User: How can a small protein grip a site that combines an exposed strand, whose backbone needs hydrogen-bond partners, with a helix bearing both greasy and charged side chains? The target is a transcriptional repressor from Thermoprotei, and the binder has 63 residues.

Target: MEQSEYKKIIDVLKRKGHKITPQRLEIIRVILTERYKHPSLDEILNKVRQRVETVSFSTLYSTIMMLEELNMLKTFEHGGRMRVEADTSPHINIIDTETGKVIDLYDEKLIKEIINKIRSKIGKDVNKLMVNVIVY

Starting binder: MYIRIEFKIDDEDFDIIIDIDDDDEDIYLVIKGPDGFDGLLSDKSSIKSFARMIYRRVVRIFR

This is the structural model for those sequences.
Amino acid sequence: MEQSEYKKIIDVLKRKGHKITPQRLEIIRVILTERYKHPSLDEILNKVRQRVETVSFSTLYSTIMMLEELNMLKTFEHGGRMRVEADTSPHINIIDTETGKVIDLYDEKLIKEIINKIRSKIGKDVNKLMVNVIVY
Amino acid sequence: MYIRIEFKIDDEDFDIIIDIDDDDEDIYLVIKGPDGFDGLLSDKSSIKSFARMIYRRVVRIFR
């Protein structure tokens, strides 16, 4: 499962003309391995450097921005840190500020209702929808 | 709790921020976007009903 997603991302990058470097391979592997933990860029960098010490923050950041532009992950801010959401299936993030825990709520019907309400009022398609619920 | 709905239309950023009072479930709504966006969402009661549905789902998880 994870291996097939890894290969799909690599194939898309090749098709778009991006170089596949050892640094990018490890970044993608860590993002997929940690996808349900919503890791910060610092946390991803620390894990990537366990296997590829030479990865710079700028290489990590540019790789993440490239993947987001390709709609293969989303980024969001929580607690002053940029975090990565590699699960692109429609869901709602529930953020517990007391524990720092992030819970994924999968409810496609609710997400579709939100999108449809916005589309009906504005008359245009909605892109890059992110729904965050902050509990404190 | 509050609910932040972020989205893009034609590369422009939009925010709907919904603040729900846990004690009496009163809902306070803040809409951010380009000029006139809040007028496009003039029926705010349907946005509040979606917020209440999200709130009830979240409370069920945290009860």
């Amino acid at each position: 499962m994870e291996q097939s997603e890894y290969k799909k991302i690599i194939d898309v990058l090749k098709r778009k003309g991006h170089k596949i470097t050892p640094q990018r391979l490890e970044i993608i592997r860590v993002i997929l391995t940690e996808r349900y933990k919503h890791p910060s860029l610092d946390e991803i960098l620390n894990k990537v450097r366990q296997r590829v010490e030479t990865v710079s923050f700028s290489t990590l950041y540019s790789t993440i921005m490239m993947l987001e532009e390709l709609n293969m992950l989303k980024t969001f801010e929580h607690g002053g840190r940029m975090r990565v959401e590699a699960d692109t299936s429609p869901h709602i993030n529930i953020i517990d500020t007391e524990t720092g825990k992030v819970i994924d709520l999968y409810d496609e019907k609710l997400i579709k209702e939100i999108i449809n309400k916005i589309r009906s009022k504005i008359g245009k398609d909605v892109n890059k929808l992110m729904v965050n619920v902050i509990v404190y | 709790m509050y609910i932040r709905i972020e989205f893009k239309i034609d590369d422009e950023d939009f925010d709907i921020i919904i603040d729900i009072d846990d004690d009496d479930e009163d809902i306070y709504l803040v809409i951010k976007g380009p000029d006139g966006f809040d007028g496009l969402l003039s029926d705010k009661s349907s946005i509040k009903s979606f917020a209440r549905m999200i709130y009830r789902r979240v409370v069920r998880i945290f009860r």

Reply: It has to pair with the strand and cover nonpolar surface without stranding charges. In the starting model, the binder's first strand runs along target residues Asn127 to Ile134, while its helix lies against target Leu110, Glu113 and Lys117. All structures and binding effects here are computed predictions, not experimental findings.

Mutations are always in the binder, and every residue numbered above 63 is the target's. Each variant is compared with the template, the best design so far.

User: What do M1Y, K8N, I54W and I61F do together?

Reply: The variant is predicted to bind worse. In the template, Met1 rests on Val133 and Val135, and Ile54 on Leu110. Three new aromatic rings may crowd the interface, but no reliable pose emerges to show it.

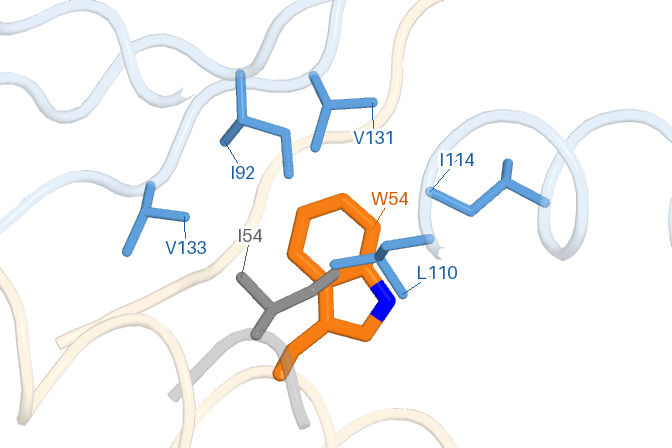
I54W near target Leu110, Ile114 and Val133, with the old side chain gray, the new one orange and target residues blue. Throughout, dashed lines are the polar contacts of just the one model drawn; the description keeps to bonds found in a majority of the models.

User: And M1L, E6A and F50Y?

Reply: Predicted affinity is lower. Template Glu6 pairs with Met130 through its backbone, and Phe50 lies against Glu113 and Lys117. Alanine favors strands weakly and tyrosine adds a hydroxyl, but the uncertain pose leaves the cause open.

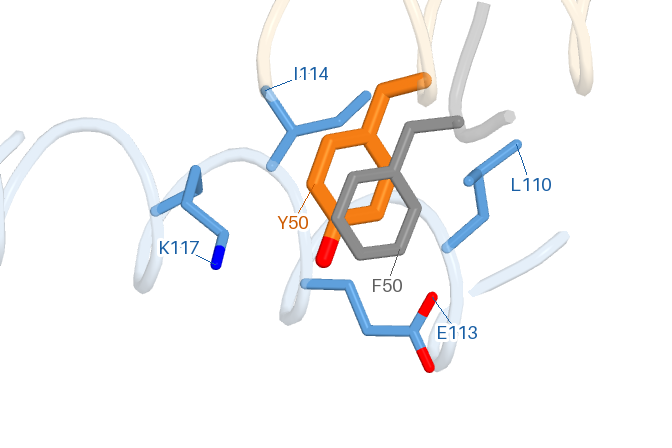
F50Y beside target Glu113, Ile114 and Lys117.

User: What about I3R, K8E and F50L?

Reply: This set is computed to be strongly unfavorable, with no dependable pose. It puts a charge where Ile3 touches nonpolar Val133, reverses the charge beside Lys128 and shrinks Phe50. Their effects cannot be separated here.

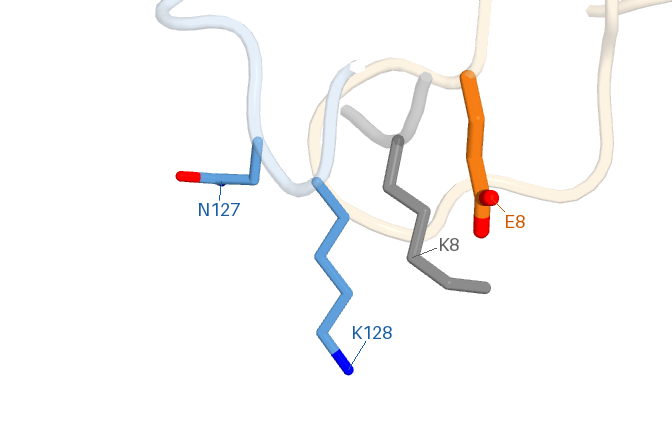
K8E overlaid on the template's pose near target Asn127 and Lys128.

User: How do I5V, E6I, I9L and V58L fare?

Reply: They are predicted to bind much worse. Template Ile5 touches Ile114 and Val131, Ile9 touches Ile122 and Val126, and Val58 touches Ile94 and Val133. Reshaping all three may spoil the fit, though the model cannot place the variant confidently.

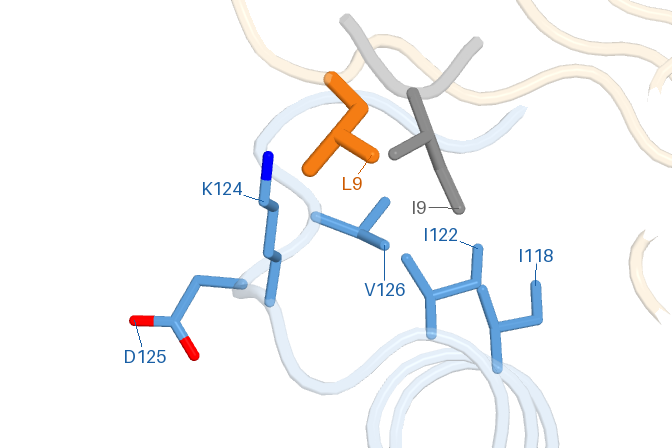
I9L near target Ile122, Lys124 and Val126.

User: What happens with K8L, L40W, F50N and I54Y?

Reply: The combination is computed to be unfavorable. Asparagine offers less surface than Phe50 to the target helix, and tyrosine adds bulk where Ile54 meets Leu110. Either could matter, but the new contacts are unresolved.

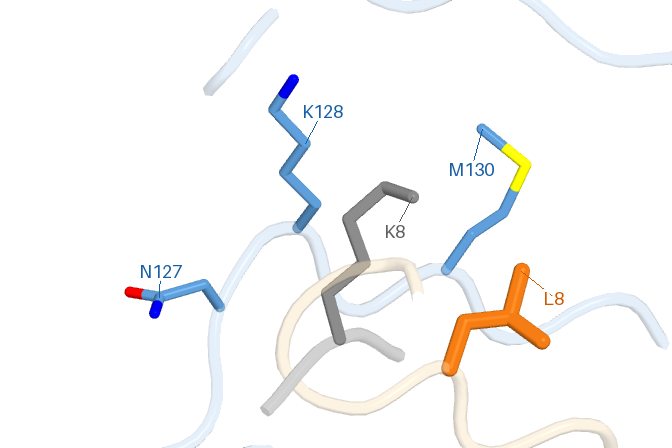
K8L overlaid on the template's pose near target Asn127, Lys128 and Met130.

User: And R4K, I5V, D19A and F62R?

Reply: Predicted affinity is lower, and the pose is uncertain. Template Phe62, at the end of the binder helix, covers Ile94, Asp96, Ile103 and Val135. Arginine may suit that mostly nonpolar patch poorly, though it is only one of four changes.

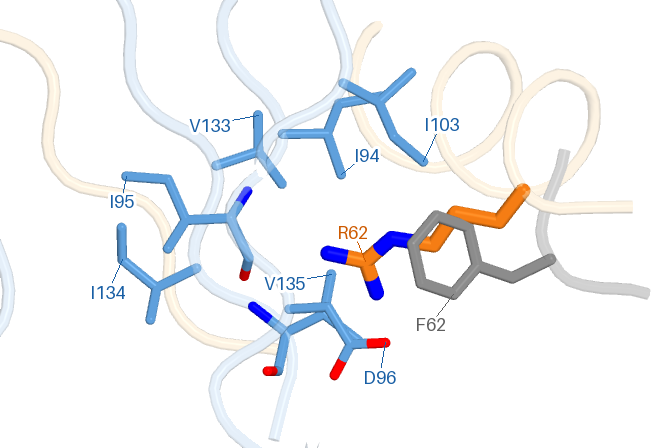
F62R overlaid on the template's pose near target Ile94, Asp96, Ile103 and Val135.

User: What does F50L do alone?

Reply: It is predicted to bind better and becomes the template. Leu50 keeps the Lys117 contact and trades Glu113 for nonpolar Ile114. Nearby, binder Met53 gains contact with Glu113, Ile54 with Ile114, and Arg57 with Leu110. The smaller side chain seems to let the helices settle together, so the earlier loss with F50L probably comes from its companions.

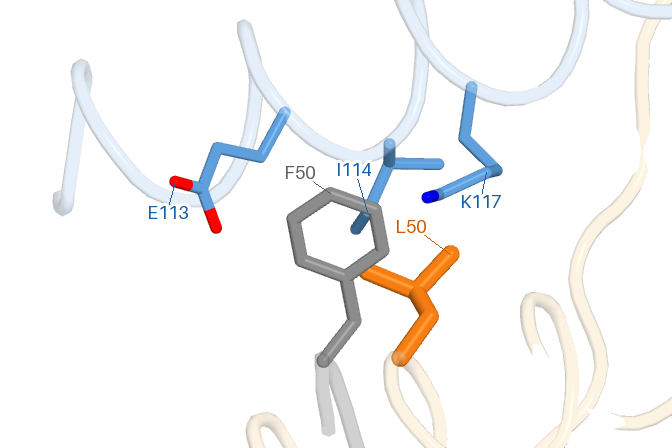
F50L against target Glu113, Ile114 and Lys117.

User: What about adding K8V, D10A and L50I?

Reply: That variant is predicted to bind worse. The strand pairing slides by two residues, so position 8 bonds with Met130 instead of Asn127. Ala10 pairs with Lys128, and the salt bridge from Asp10 to Lys124 is gone. Ile50 touches the same residues as leucine, and no single cause stands out.

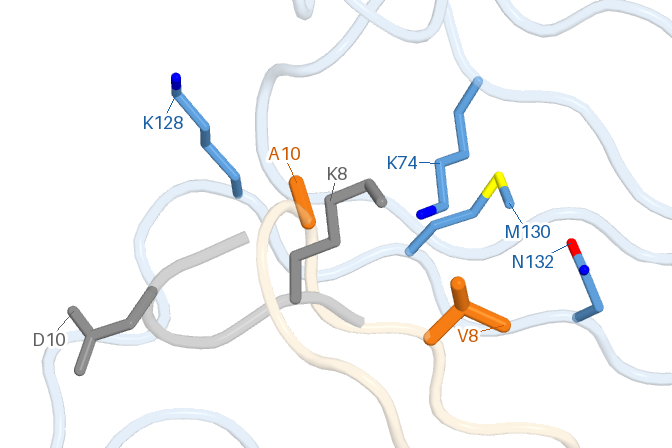
K8V and D10A near target Lys128 and Met130, with the old binder overlaid on the new pose.

User: And M53K?

Reply: Predicted affinity is about the same, so the template stays. Lys53 keeps methionine's contact with Leu110 and forms a salt bridge with Glu113, while binder Met1 loses Val135. An exposed ion pair competes with water, which may limit its value.

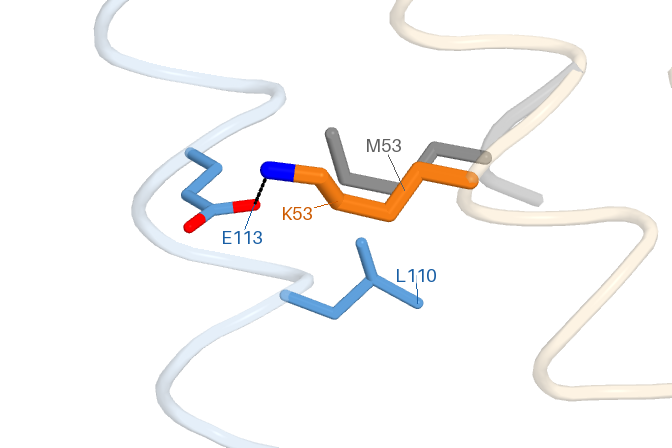
M53K beside target Leu110 and Glu113.

User: What if M53K comes with Y2F, D10L and E12Y?

Reply: Predicted affinity is higher, and all four carry forward. The strand shifts here too: Phe2 pairs with Tyr136 instead of Ile134, and Leu10 bonds to the backbone of Lys128, giving up the Lys124 salt bridge. Where Glu12 has no lasting contact, Tyr12 rests on Ile122 and Lys124 and hydrogen-bonds to the Asp125 backbone. Lys53 again pairs with Glu113.

A similar shift accompanies a predicted loss with K8V, D10A and L50I, so the added loop contacts may matter, though no mutation can take sole credit.

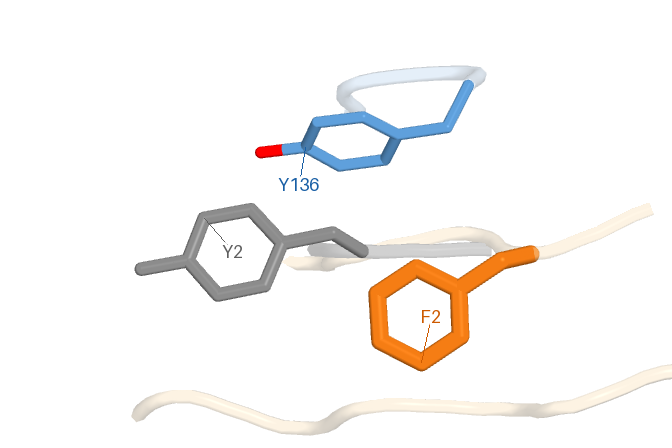
Y2F beside target Tyr136, with the old binder overlaid on the new pose.

User: How about F7D, L10F, I61V and F62K?

Reply: These are computed to be highly unfavorable, and no trustworthy pose remains. Template Phe7 now sits against Ile114, Ile118 and Val131, and Phe62 covers Ile94 and Val135. Putting charges on both nonpolar patches is a plausible cause.

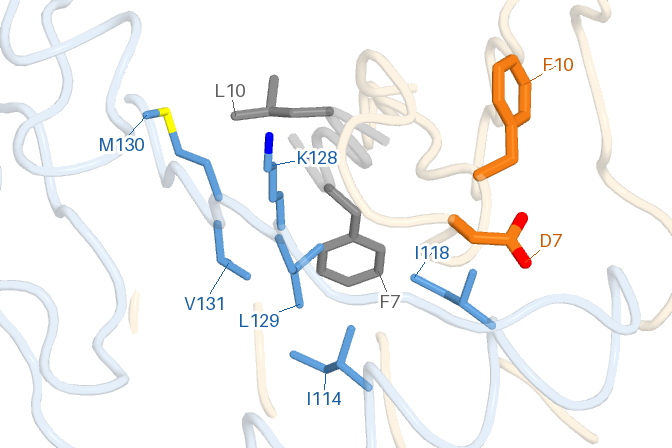
F7D and L10F overlaid on the template's pose near target Ile114, Ile118, Lys128 and Val131.

User: And I3L, F7Y and I16M?

Reply: The variant is predicted to bind far worse. Leu3 gains contact with Val133 and Val135, but Tyr7 loses Ile118, Met16 loses a faint touch on the same residue, and binder Glu6 loses a hydrogen bond to Asn132. Tyrosine's hydroxyl may be unwelcome among nonpolar side chains, although it is not tested alone.

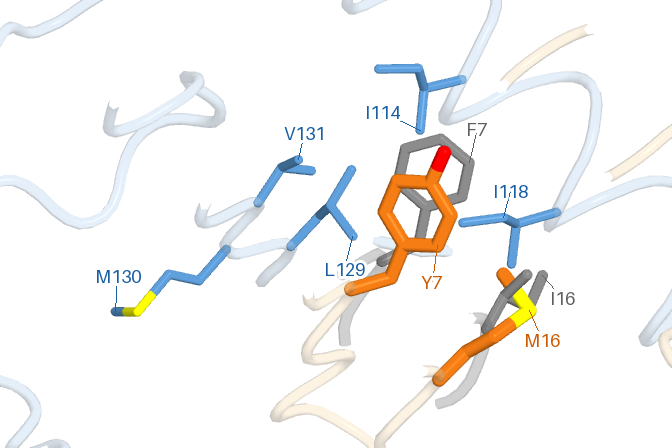
F7Y and I16M near target Ile114, Ile118 and Val131.

User: What does F62L do?

Reply: It leaves predicted affinity essentially unchanged and is not kept. Leu62 retains Val135 but gives up Ile94 and Asp96, suggesting that this position can manage without a ring.

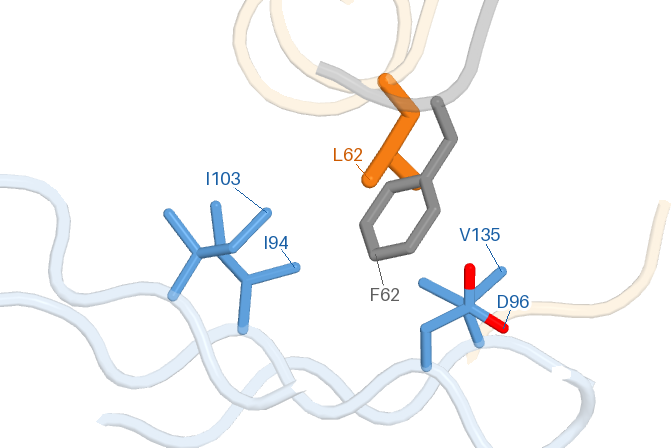
F62L near target Ile94, Asp96 and Val135.

User: What about I3M, I18V and I54V?

Reply: Together they are computed to be favorable and form the new template. Met3 lies on Val133 and Val135, which Ile3 only grazes. Val54 keeps Leu110 and Ile114, while Val18, like Ile18, has no steady target contact. Binder Lys53 and Arg57 add packing on Glu113 and Leu110. Methionine's reach and valine's smaller size may both help, but neither is isolated.

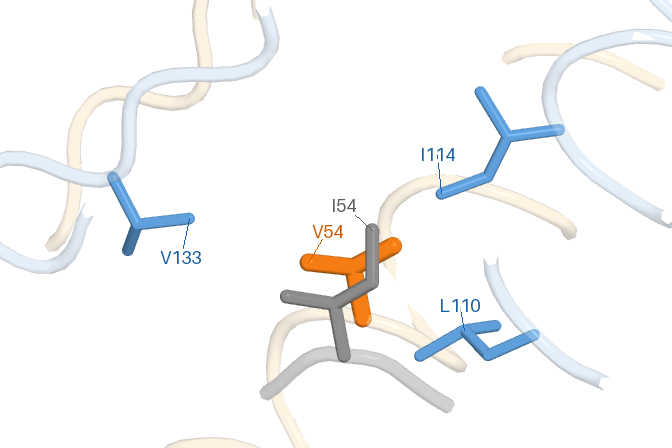
I54V against target Leu110, Ile114 and Val133.

User: And I61A?

Reply: Predicted affinity hardly moves, and the template stays. Ile61 rests on Leu105, which alanine only brushes, so this contact appears to contribute little.

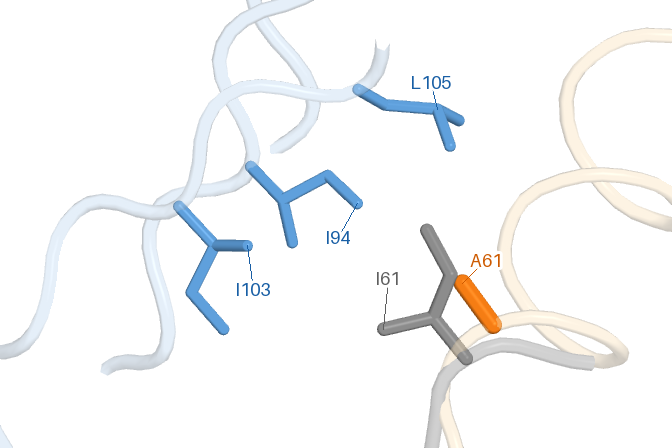
I61A near target Ile94, Ile103 and Leu105.

User: How does I5A compare?

Reply: It is predicted to bind worse. Ile5 packs against Val133, but alanine scarcely reaches it. Binder Glu6 also loses its side-chain contacts with Asn132, and Leu10 loses Met130. Isoleucine's branched side chain probably both fills space and steadies the strand.

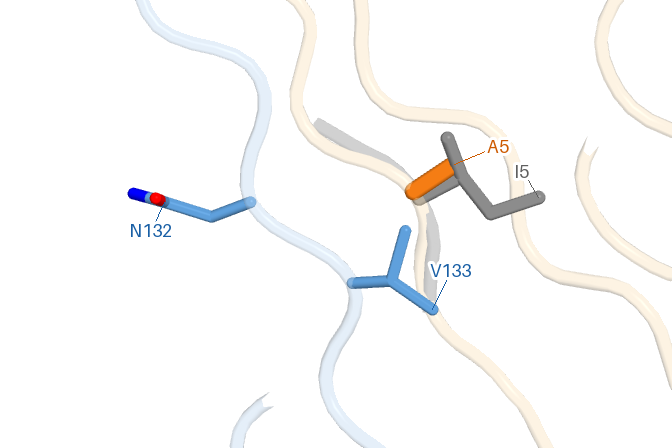
I5A beside target Asn132 and Val133.

User: What about K32R?

Reply: It is computed to be neutral and is not adopted. The swap preserves charge on the binder's third strand, where neither side chain makes a lasting target contact.

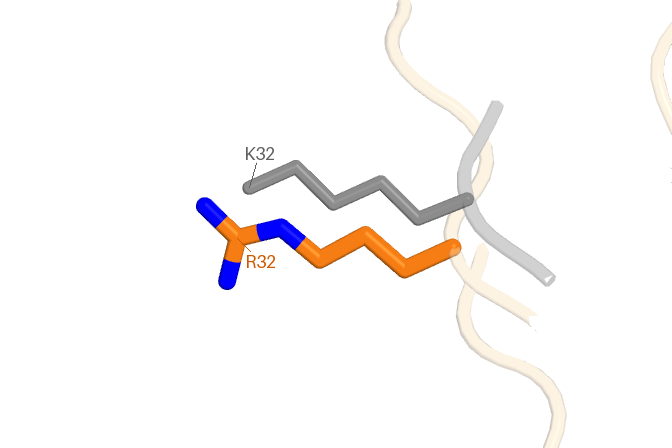
K32R, with no target residue close enough to draw.

User: And M3L, F7M, D11A and F62A?

Reply: Predicted affinity is much lower. Leu3 loses Val135, and Ala62 leaves its patch altogether. Ala11 gives up the hydrogen bonds from Asp11 to the backbone of Asn127 and Lys128, while binder Tyr12 loses Ile122. Met7 keeps phenylalanine's three partners. Losses at both ends of the interface may add up.

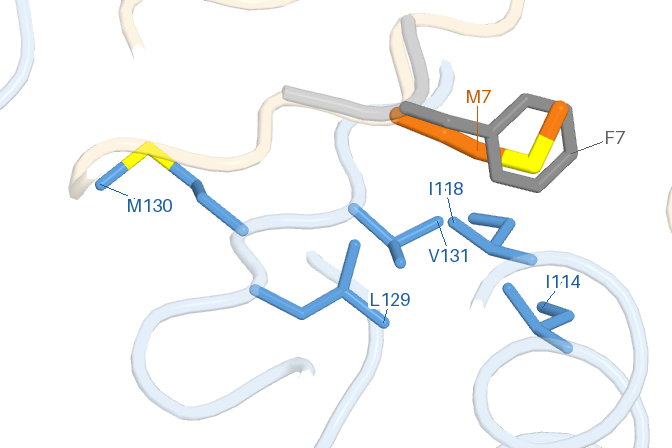
F7M against target Ile114, Ile118 and Val131.

User: What do E6I, K44D and R63Q do?

Reply: The variant is predicted to bind about as well as the template, which stays. Ile6 keeps the backbone bond to Asn132 but loses glutamate's side-chain contacts with Asn132 and Ile134. Positions 44 and 63 make no steady target contact before or after. At position 6, backbone pairing may matter more than the side chain.

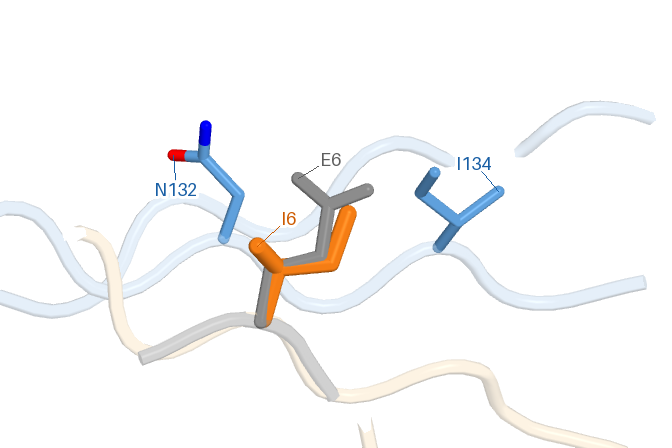
E6I beside target Asn132 and Ile134.

User: Which design is best overall?

Reply: The template carrying Y2F, I3M, D10L, E12Y, I18V, F50L, M53K and I54V. It is predicted to bind far better than the start, with a confidently modelled interface.

Final binder: MFMRIEFKILDYDFDIIVDIDDDDEDIYLVIKGPDGFDGLLSDKSSIKSLARKVYRRVVRIFR

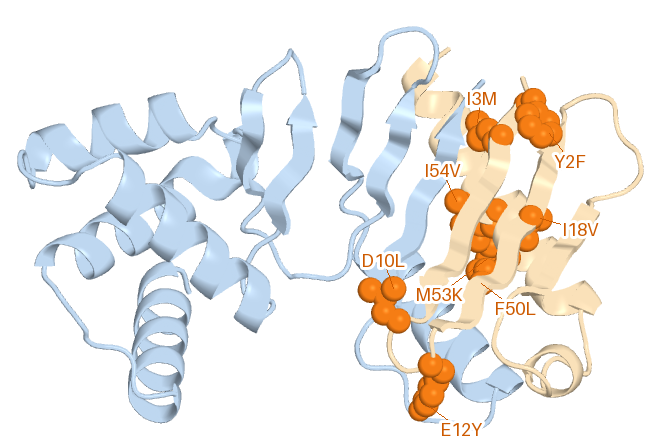
The final complex, with the target pale blue, the binder pale orange and side chains that differ from the start as orange spheres.

User: So what does this target want from a binder?

Reply: The predictions favor a strand whose positions 2, 4, 6, 8 and 10 pair with the target backbone from Tyr136 to Lys128. Between them, nonpolar side chains carry the packing: Met3 on Val133 and Val135, Ile5 on Val133, Phe7 on Ile114, Ile118 and Val131, and Ile9 on Ile118 and Val126. Asp11 and Tyr12 add hydrogen bonds to the target's loop.

On the binder helix, they favor modest aliphatic side chains facing Ile114 and Leu110, most clearly Leu50, with Val54 supported only in combination. Val58 covers Ile94 and Val133, and position 62 accepts phenylalanine or leucine against Val135. Lys53 and Arg57 meet Glu113 and Asp107, though the Lys53 salt bridge alone brings no predicted gain.

The predictions argue against alanine at 5 and phenylalanine at 50. Less certainly, since the evidence comes from combined mutations, they disfavor charges at 3, 7 and 62, tyrosine at 7, large rings at 54, and trimming 11 and 62 to alanine.